Reading substitutions in a minibinder for an SRPBCC domain protein

The target is an SRPBCC domain-containing protein from Teredinibacter turnerae.

Target sequence: MSKEIVTQIQIDAPSHQVWQTLTDFHAYQNWNPFMVDVKGAAQLHENVTISVAFKDSQRMQFKTKICEFESAKSLCWTSKFLIGGLFDSVHRFDISSISSNQCLFVNQEAYSGILVGLSWKKIEPGARAGFEAMNRALKYQVESQLFARAS

Starting binder sequence: NDDNLTPEEKRRKHETLAADLALLRELLTAAERAFEASGMSGEDGEAKRKELIENRSNFNVFSDIILDPD

Predicted complex (target, then binder):
Amino acid sequence: MSKEIVTQIQIDAPSHQVWQTLTDFHAYQNWNPFMVDVKGAAQLHENVTISVAFKDSQRMQFKTKICEFESAKSLCWTSKFLIGGLFDSVHRFDISSISSNQCLFVNQEAYSGILVGLSWKKIEPGARAGFEAMNRALKYQVESQLFARAS
Amino acid sequence: NDDNLTPEEKRRKHETLAADLALLRELLTAAERAFEASGMSGEDGEAKRKELIENRSNFNVFSDIILDPD
């Protein structure tokens, strides 16, 4: 059995500017309330370590591998919790241009493994809230940078 | 959907999760003991030690979230 979280947000910025912020991994600690630290190169097939913040300041470390990296369109990575087959995930970010000044940002993760069904009700609310918080923070970060430059 | 479970069904699910997590905890402990017994050193030893520490920390957070009765 597999589970999925799909979230989205409209960002009033060109897709390339969203991409620049999304792939500037070492700056995540300055704006991202959910993925609070990201270490690794933003390149296809690179291993990237992500620190994810949960309630009560608890953090988990996820070792991921970038499996899709299409400039201004998509970033995707896979991860495994402890041992493959227990709780595995594929996290995907998609950027779709609506116009030259607007795009849709889709933030989604698919989960599989023997622990997923049993743990879903406990994990899903926090993960969904985290994705939504990340989406809002990305929107704010990108739009604030764009506004400051135009002013 | 778990939202429709009776109090007894919720308790049973929690006990099943706790038993599964107890088994995973034993596996983590066994891996840590095997590393100590191996005498592995150098860069490989440091990398393995870091991996084991991260796995234990991740397991503790995951376990706390899953076993929270609320």

Every structure and binding effect below is computed rather than measured, so treat each as a plausible guess.

Q: Binder F59, in helix 2, grazes target F81 and L82, while D70, at the binder's tail, grazes target K122. Is F59→K with D70→N bad news for binding?

A: Yes, predicted binding suffers badly, and the starting design remains the parent, meaning the best design so far. The variant cannot be placed reliably on the target. A charged lysine beside two hydrophobic residues is a plausible cause, though the substitutions are not tested separately.

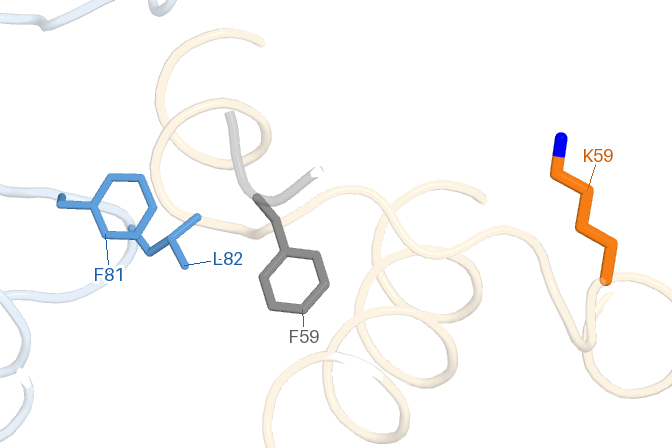
F59→K near target F81 and L82, overlaid on the parent's pose, with the old side chain gray, the new one orange and target residues blue. The close-ups each come from a single predicted structure, whose polar contacts are dashed; the discussion ignores those that don't recur across predictions.

Q: Binder N58, in helix 2, rests against target M60 and Q61 and hydrogen-bonds to the Q61 backbone. Does N58→Q help or hurt?

A: It hurts predicted binding, so the parent stays. No dependable binding arrangement emerges. Glutamine carries the same amide one carbon farther out, which probably spoils the fit to the target's backbone.

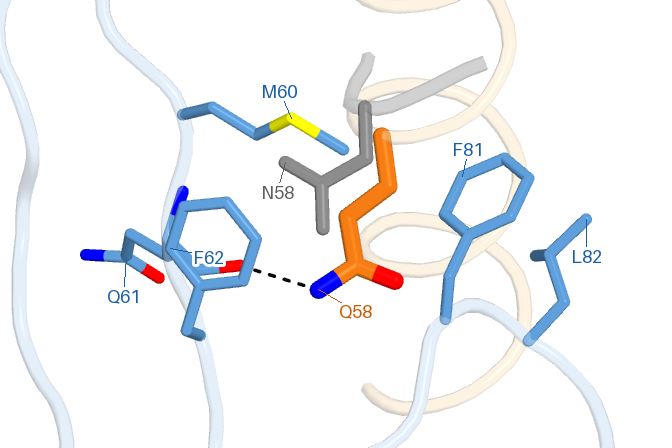
N58→Q among target M60, Q61, F81 and L82.

Q: Binder L24, in helix 1, leans on target L86. Would you expect L24→I to destabilise the complex?

A: No, predicted stability stays about the same, and the parent keeps leucine. Isoleucine touches target L86 and L115, while binder N58 and F59 settle against target F81 and L82, respectively. Similarly sized hydrophobic side chains seem interchangeable here, and extra contacts need not mean a better design.

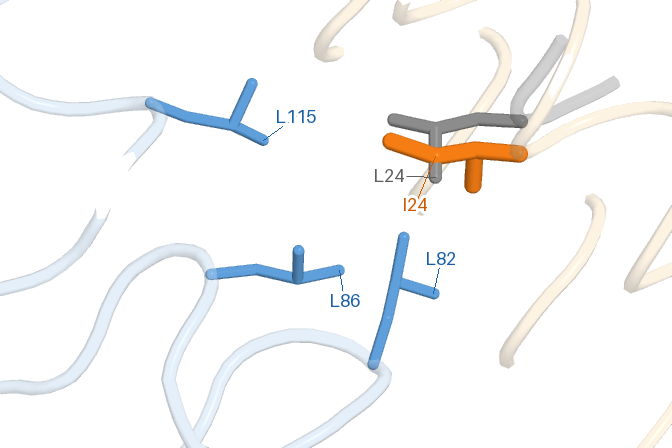
L24→I beside target L82, L86 and L115.

Q: The binder's last residue, D70, only brushes target K122. Claim: D70→Q makes a better binder than the parent. Agree or disagree?

A: Disagree; predicted binding is about equal, and D70 stays. The glutamine hydrogen-bonds to target K122 through its backbone, something that requires no particular side chain and may be worth little at a chain end.

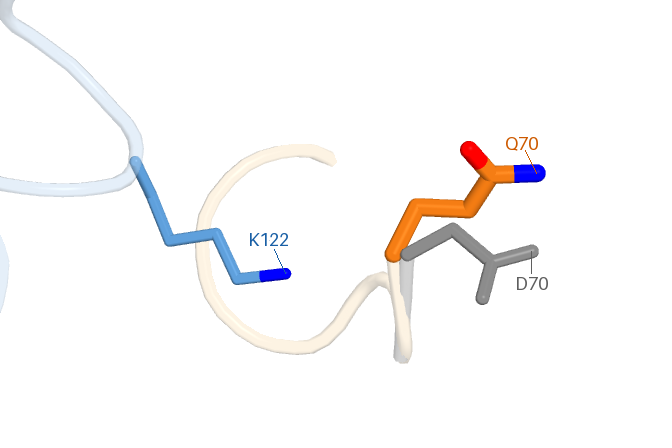
D70→Q next to target K122.

Q: Binder D3, in the opening loop, forms a salt bridge with target K121, and binder I65, in helix 2, lies against target F54 and K122. Would D3→W with I65→D be worth keeping?

A: No, predicted binding declines, and the pair is dropped. The binder's position becomes uncertain. Tryptophan cannot form the salt bridge, and aspartate is a poor partner for an aromatic ring, so either could be responsible.

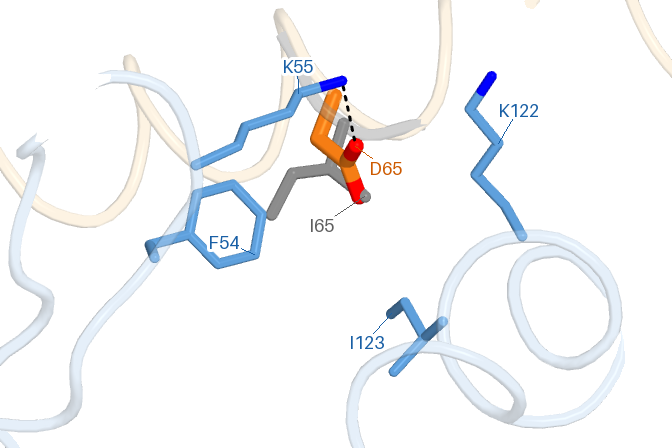
I65→D near target F54, K55, K122 and I123.

Q: Binder E54, in helix 2, forms a salt bridge with target K63, and the backbone of binder D68, in the tail, hydrogen-bonds to target K122. How would you characterise the outcome of E54→Q with D68→A?

A: Predicted binding improves, and this design becomes the parent. Binder Q54 now rests on target Q61, A68 keeps the backbone bond, and binder D70 gains a salt bridge to target K122. Removing a neighbouring negative charge may free D70 to pair with that lysine, but neither substitution can be credited alone.

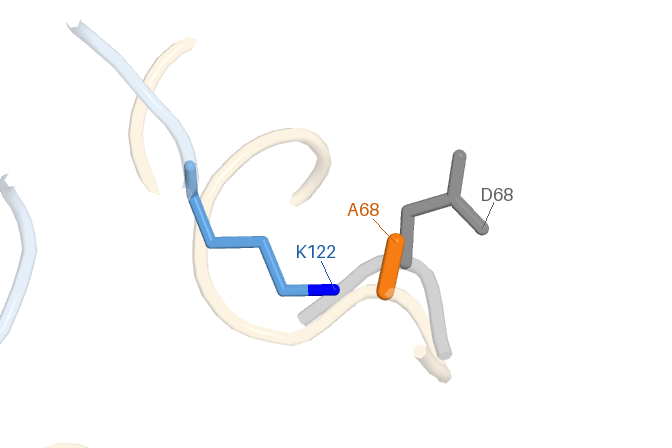
D68→A next to target K122.

Q: Binder N58 touches target M60 and bonds to the backbone of target Q61, while binder D70 has its salt bridge to target K122. Is N58→Y with D70→Y bad news?

A: Yes, predicted binding falls sharply, and the parent stands. No convincing complex forms. A tyrosine ring is probably too large for the close approach at 58, and tyrosine at 70 gives up the charge pairing. Their shares of the damage are unknown.

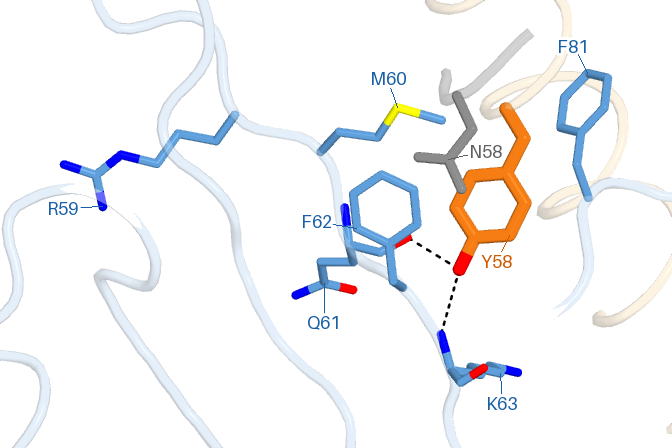
N58→Y among target M60, Q61, K63 and F81.

Q: Back in helix 1, binder L24 still sits against target L86. Does L24→F help or hurt?

A: It hurts modelled binding, so leucine stays. Phenylalanine still reaches target L86, but binder N55 loses target L82 while binder N58 picks up target F81. Since isoleucine is tolerated, the bulkier ring may be nudging helix 2 out of its preferred position.

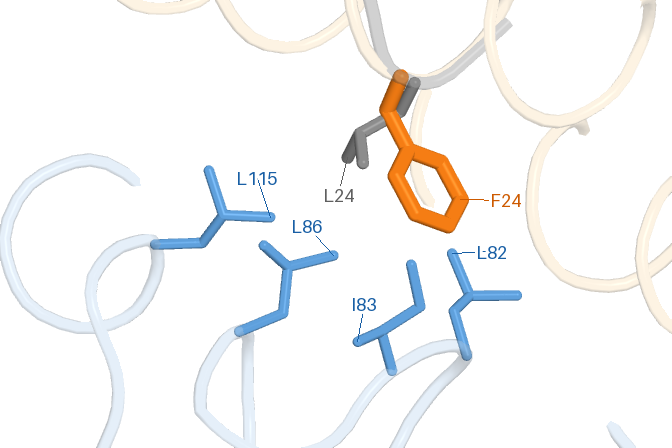
L24→F beside target L82, I83, L86 and L115.

Q: Binder D2, in the opening loop, lies against target K121. Would you expect D2→Q to destabilise the complex?

A: No, computed stability hardly moves, and the parent is retained. Glutamine makes no lasting contact with the target, which suggests that the original contact contributes little.

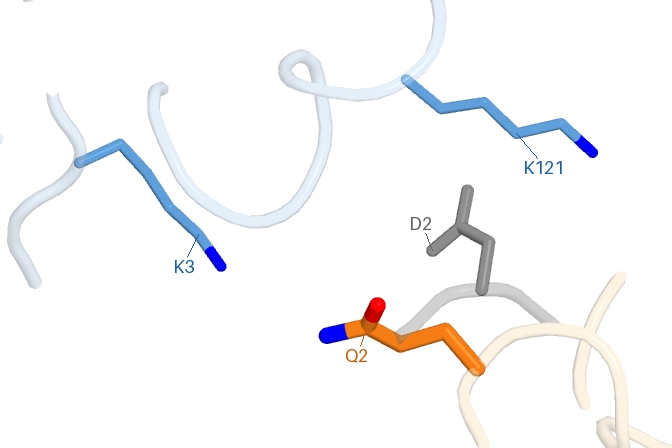
D2→Q near target K3 and K121.

Q: Binder I66, in helix 2, nestles among target S119, K122 and I123. Claim: I66→H binds better than the parent. Agree or disagree?

A: Disagree; it is predicted to bind far worse and is discarded. The binder no longer finds a well-defined position. Histidine's flat, polar ring probably fits poorly into this space against the target's helix.

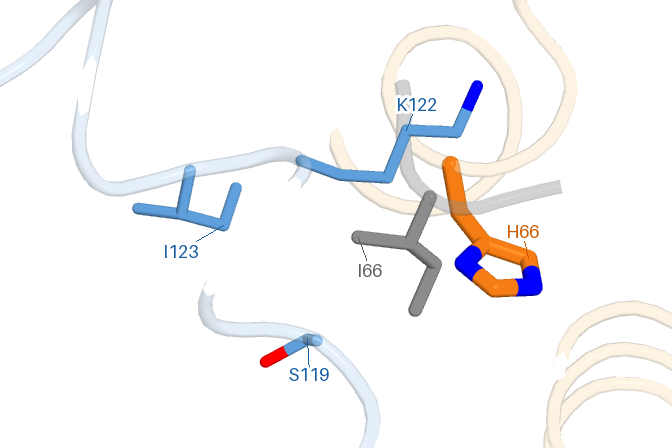
I66→H among target S119, K122 and I123.

Q: In helix 2, binder V61 contacts target Q58 and M60, and binder I65 contacts target K122. Would V61→Y with I65→S be worth adopting?

A: No, predicted binding declines steeply, and the parent is unchanged. The modelled complex is too uncertain to read contacts from. Tyrosine may crowd the target's strand, serine may remove useful hydrophobic surface, or both.

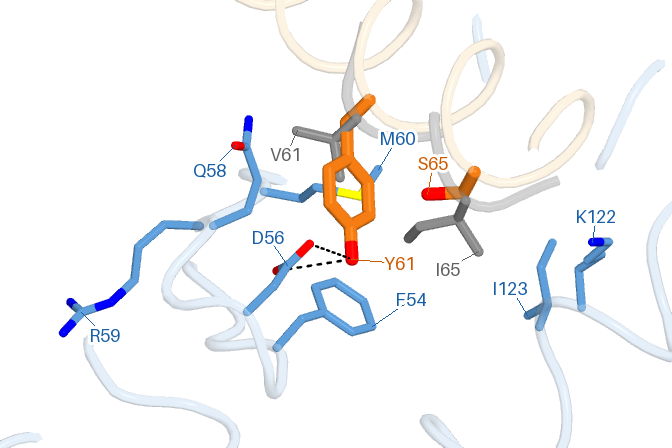
V61→Y and I65→S near target F54, Q58, M60 and K122.

Q: Binder V61 sits against target Q58 and M60, and binder I66 against target S119, K122 and I123. What is the binding outcome of V61→D with I66→Y?

A: Predicted binding is severely impaired, and neither substitution is kept. There is no reliable placement for the binder. A ring at 66 echoes the histidine design, although burying a charge beside target M60 could also be costly.

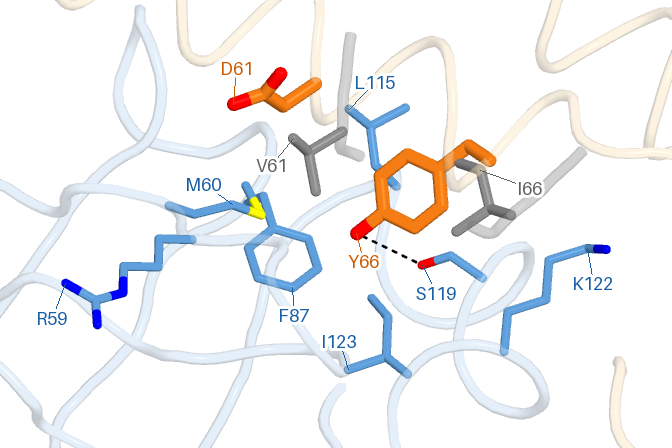
I66→Y and V61→D near target M60, S119, K122 and I123.

Q: Binder D20, in helix 1, makes only glancing contact with target L118. Is D20→I bad news for binding?

A: No, it is good news: predicted binding rises, and this design becomes the parent. Isoleucine settles against target L115. The likely reason is that a charged group, which prefers water, gives way to a hydrophobic side chain that suits this leucine-rich surface.

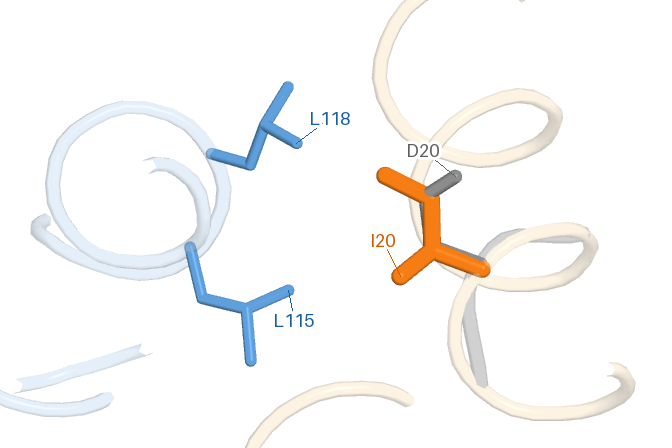
D20→I beside target L115 and L118.

Q: In helix 2, binder D64 now just skims target Q58, while binder I66 contacts target S119, K122 and I123. Does D64→K with I66→T help or hurt?

A: It helps predicted binding, and both substitutions pass into the new parent. Lysine still only skims target Q58, threonine keeps isoleucine's partners, and binder T16 gains contact with target L118. Threonine is branched like isoleucine but smaller, which might let the binder sit more snugly. The contacts do not reveal which substitution matters.

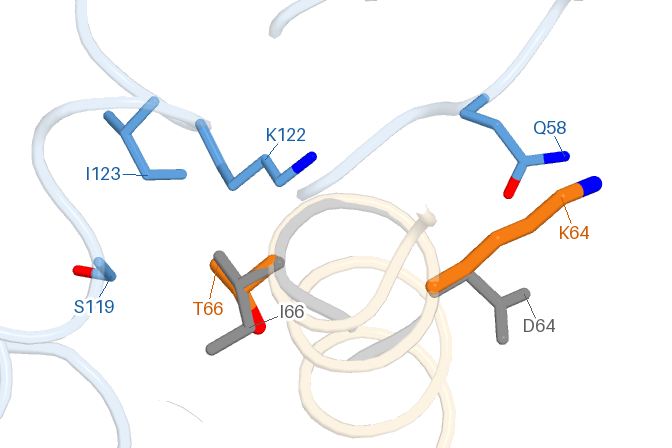
I66→T and D64→K near target Q58, S119, K122 and I123.

Q: Binder A68, in the tail, hydrogen-bonds through its backbone to target K122. Would you expect A68→Q to destabilise the complex?

A: No, stability is predicted to be much the same, and alanine stays. The backbone bond survives, although binder V61 loses contact with target Q58. Aspartate, alanine and glutamine all make this bond, so it seems indifferent to the side chain.

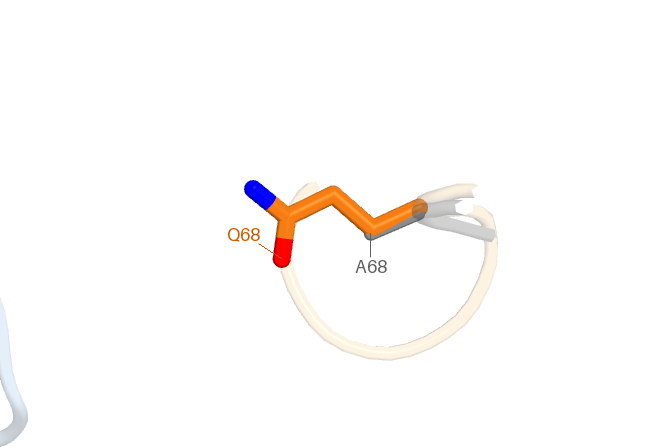
A68→Q, with no target residue close enough to be drawn.

Q: Binder K64, in helix 2, scarcely reaches target Q58. Claim: K64→S makes a better binder than the parent. Agree or disagree?

A: Disagree; the two are predicted to bind about equally, so lysine remains. Serine forms a hydrogen bond with target Q58. Such a bond may merely replace one with water, leaving little net gain.

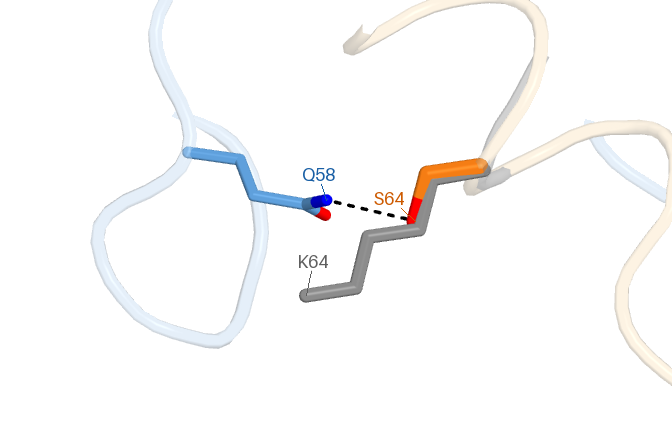
K64→S next to target Q58.

Q: In helix 2, binder F59 now rests on target L82, and binder T66 on target S119, K122 and I123. Would F59→Y with T66→A be worth keeping?

A: Not especially; predicted binding barely changes, and the parent stands. Tyrosine preserves the contact with target L82. Alanine only brushes target S119 and K122, but binder I65 now reaches target I123, perhaps making up for its smaller neighbour.

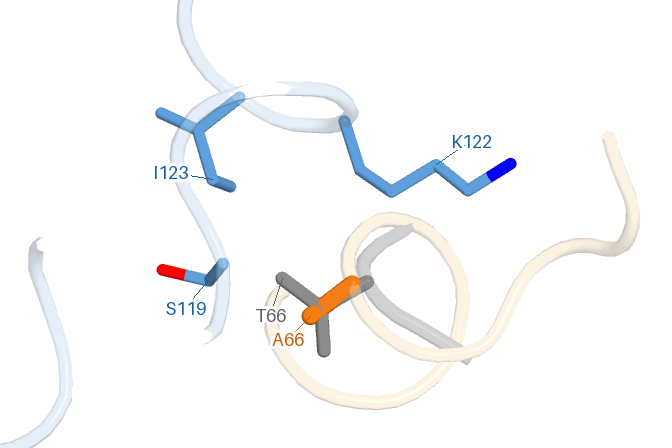
T66→A among target S119, K122 and I123.

Q: Binder I65 lies against target F54 and K122, and binder T66 against target S119, K122 and I123. How would you characterise I65→E with T66→D?

A: Predicted binding is greatly impaired, and the pair is rejected. Glutamate hardly reaches target K122, and aspartate forms a salt bridge with target K55. Target K122 trades its bonds to the backbones of binder A68 and P69 for one to the backbone of binder F62. The two acids appear to rearrange this end of the interface, and the new salt bridge seems not to repay the lost packing.

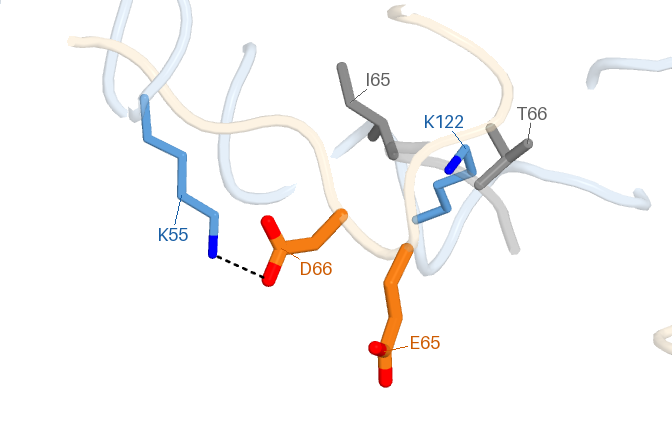
T66→D and I65→E near target K55 and K122, with the parent overlaid on the new pose.

Q: Binder K13, in helix 1, touches target L118 and hydrogen-bonds to the backbone of target G117. Binder N58 does likewise with target M60 and Q61. Is K13→S with N58→T bad news?

A: Yes, predicted binding suffers, and the parent stays. Serine only grazes target L118 and loses the backbone bond. Threonine keeps asparagine's contacts and adds target F81, while binder E51 gains a salt bridge to target K63. Losing lysine's long reach is a plausible cause, though threonine may contribute.

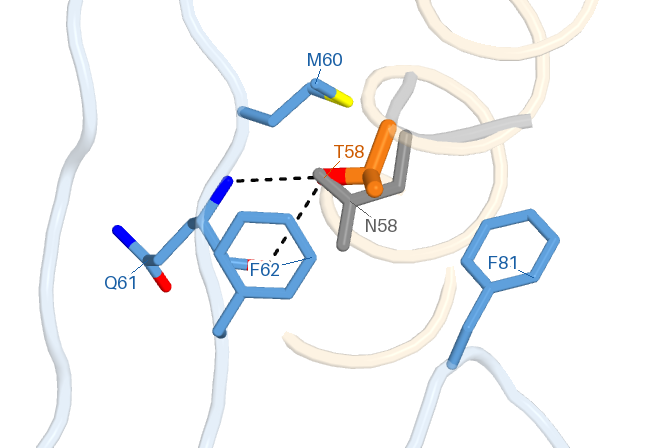
N58→T among target M60, Q61, F62 and F81.

The best design overall carries D20→I, E54→Q, D64→K, I66→T and D68→A. It is predicted to bind far better than the start, and its interface is modelled with confidence.

Final binder sequence: NDDNLTPEEKRRKHETLAAILALLRELLTAAERAFEASGMSGEDGEAKRKELIQNRSNFNVFSKITLAPD

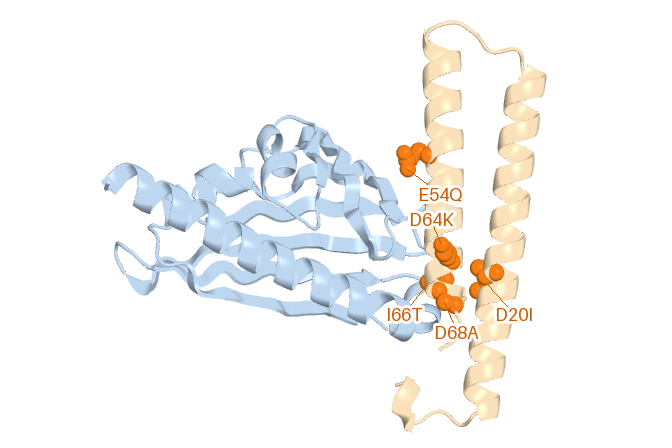
The final complex, with the target pale blue, the binder pale orange and side chains that differ from the start as orange spheres.

So what does this target want? The predictions favour hydrophobic cover for target L86, L115 and L118, supplied by binder L24, I20, L17 and T16, with binder K13 also reaching the target's backbone. Isoleucine does better than aspartate at 20, and position 24 prefers leucine or isoleucine to phenylalanine. In helix 2, binder F62 sits among target F81, F87, L115 and I123 and looks central, although it is never varied.

Around it, the predictions favour asparagine at binder position 58 for its bond to the backbone of target Q61, and a compact, uncharged side chain such as threonine at 66. Paired substitutions also point to an aromatic residue at 59, valine at 61 and isoleucine at 65, and to neutral residues at 54 and 68. The binder's tail holds target K122 through the backbones of A68 and P69 and the charge of D70, while positions 2 and 64 appear forgiving.

The predictions argue against lengthening binder N58 or putting a ring at 24 or 66. On the evidence of paired substitutions, they also discourage acids at 61, 65 and 66, even where a target lysine lies invitingly close.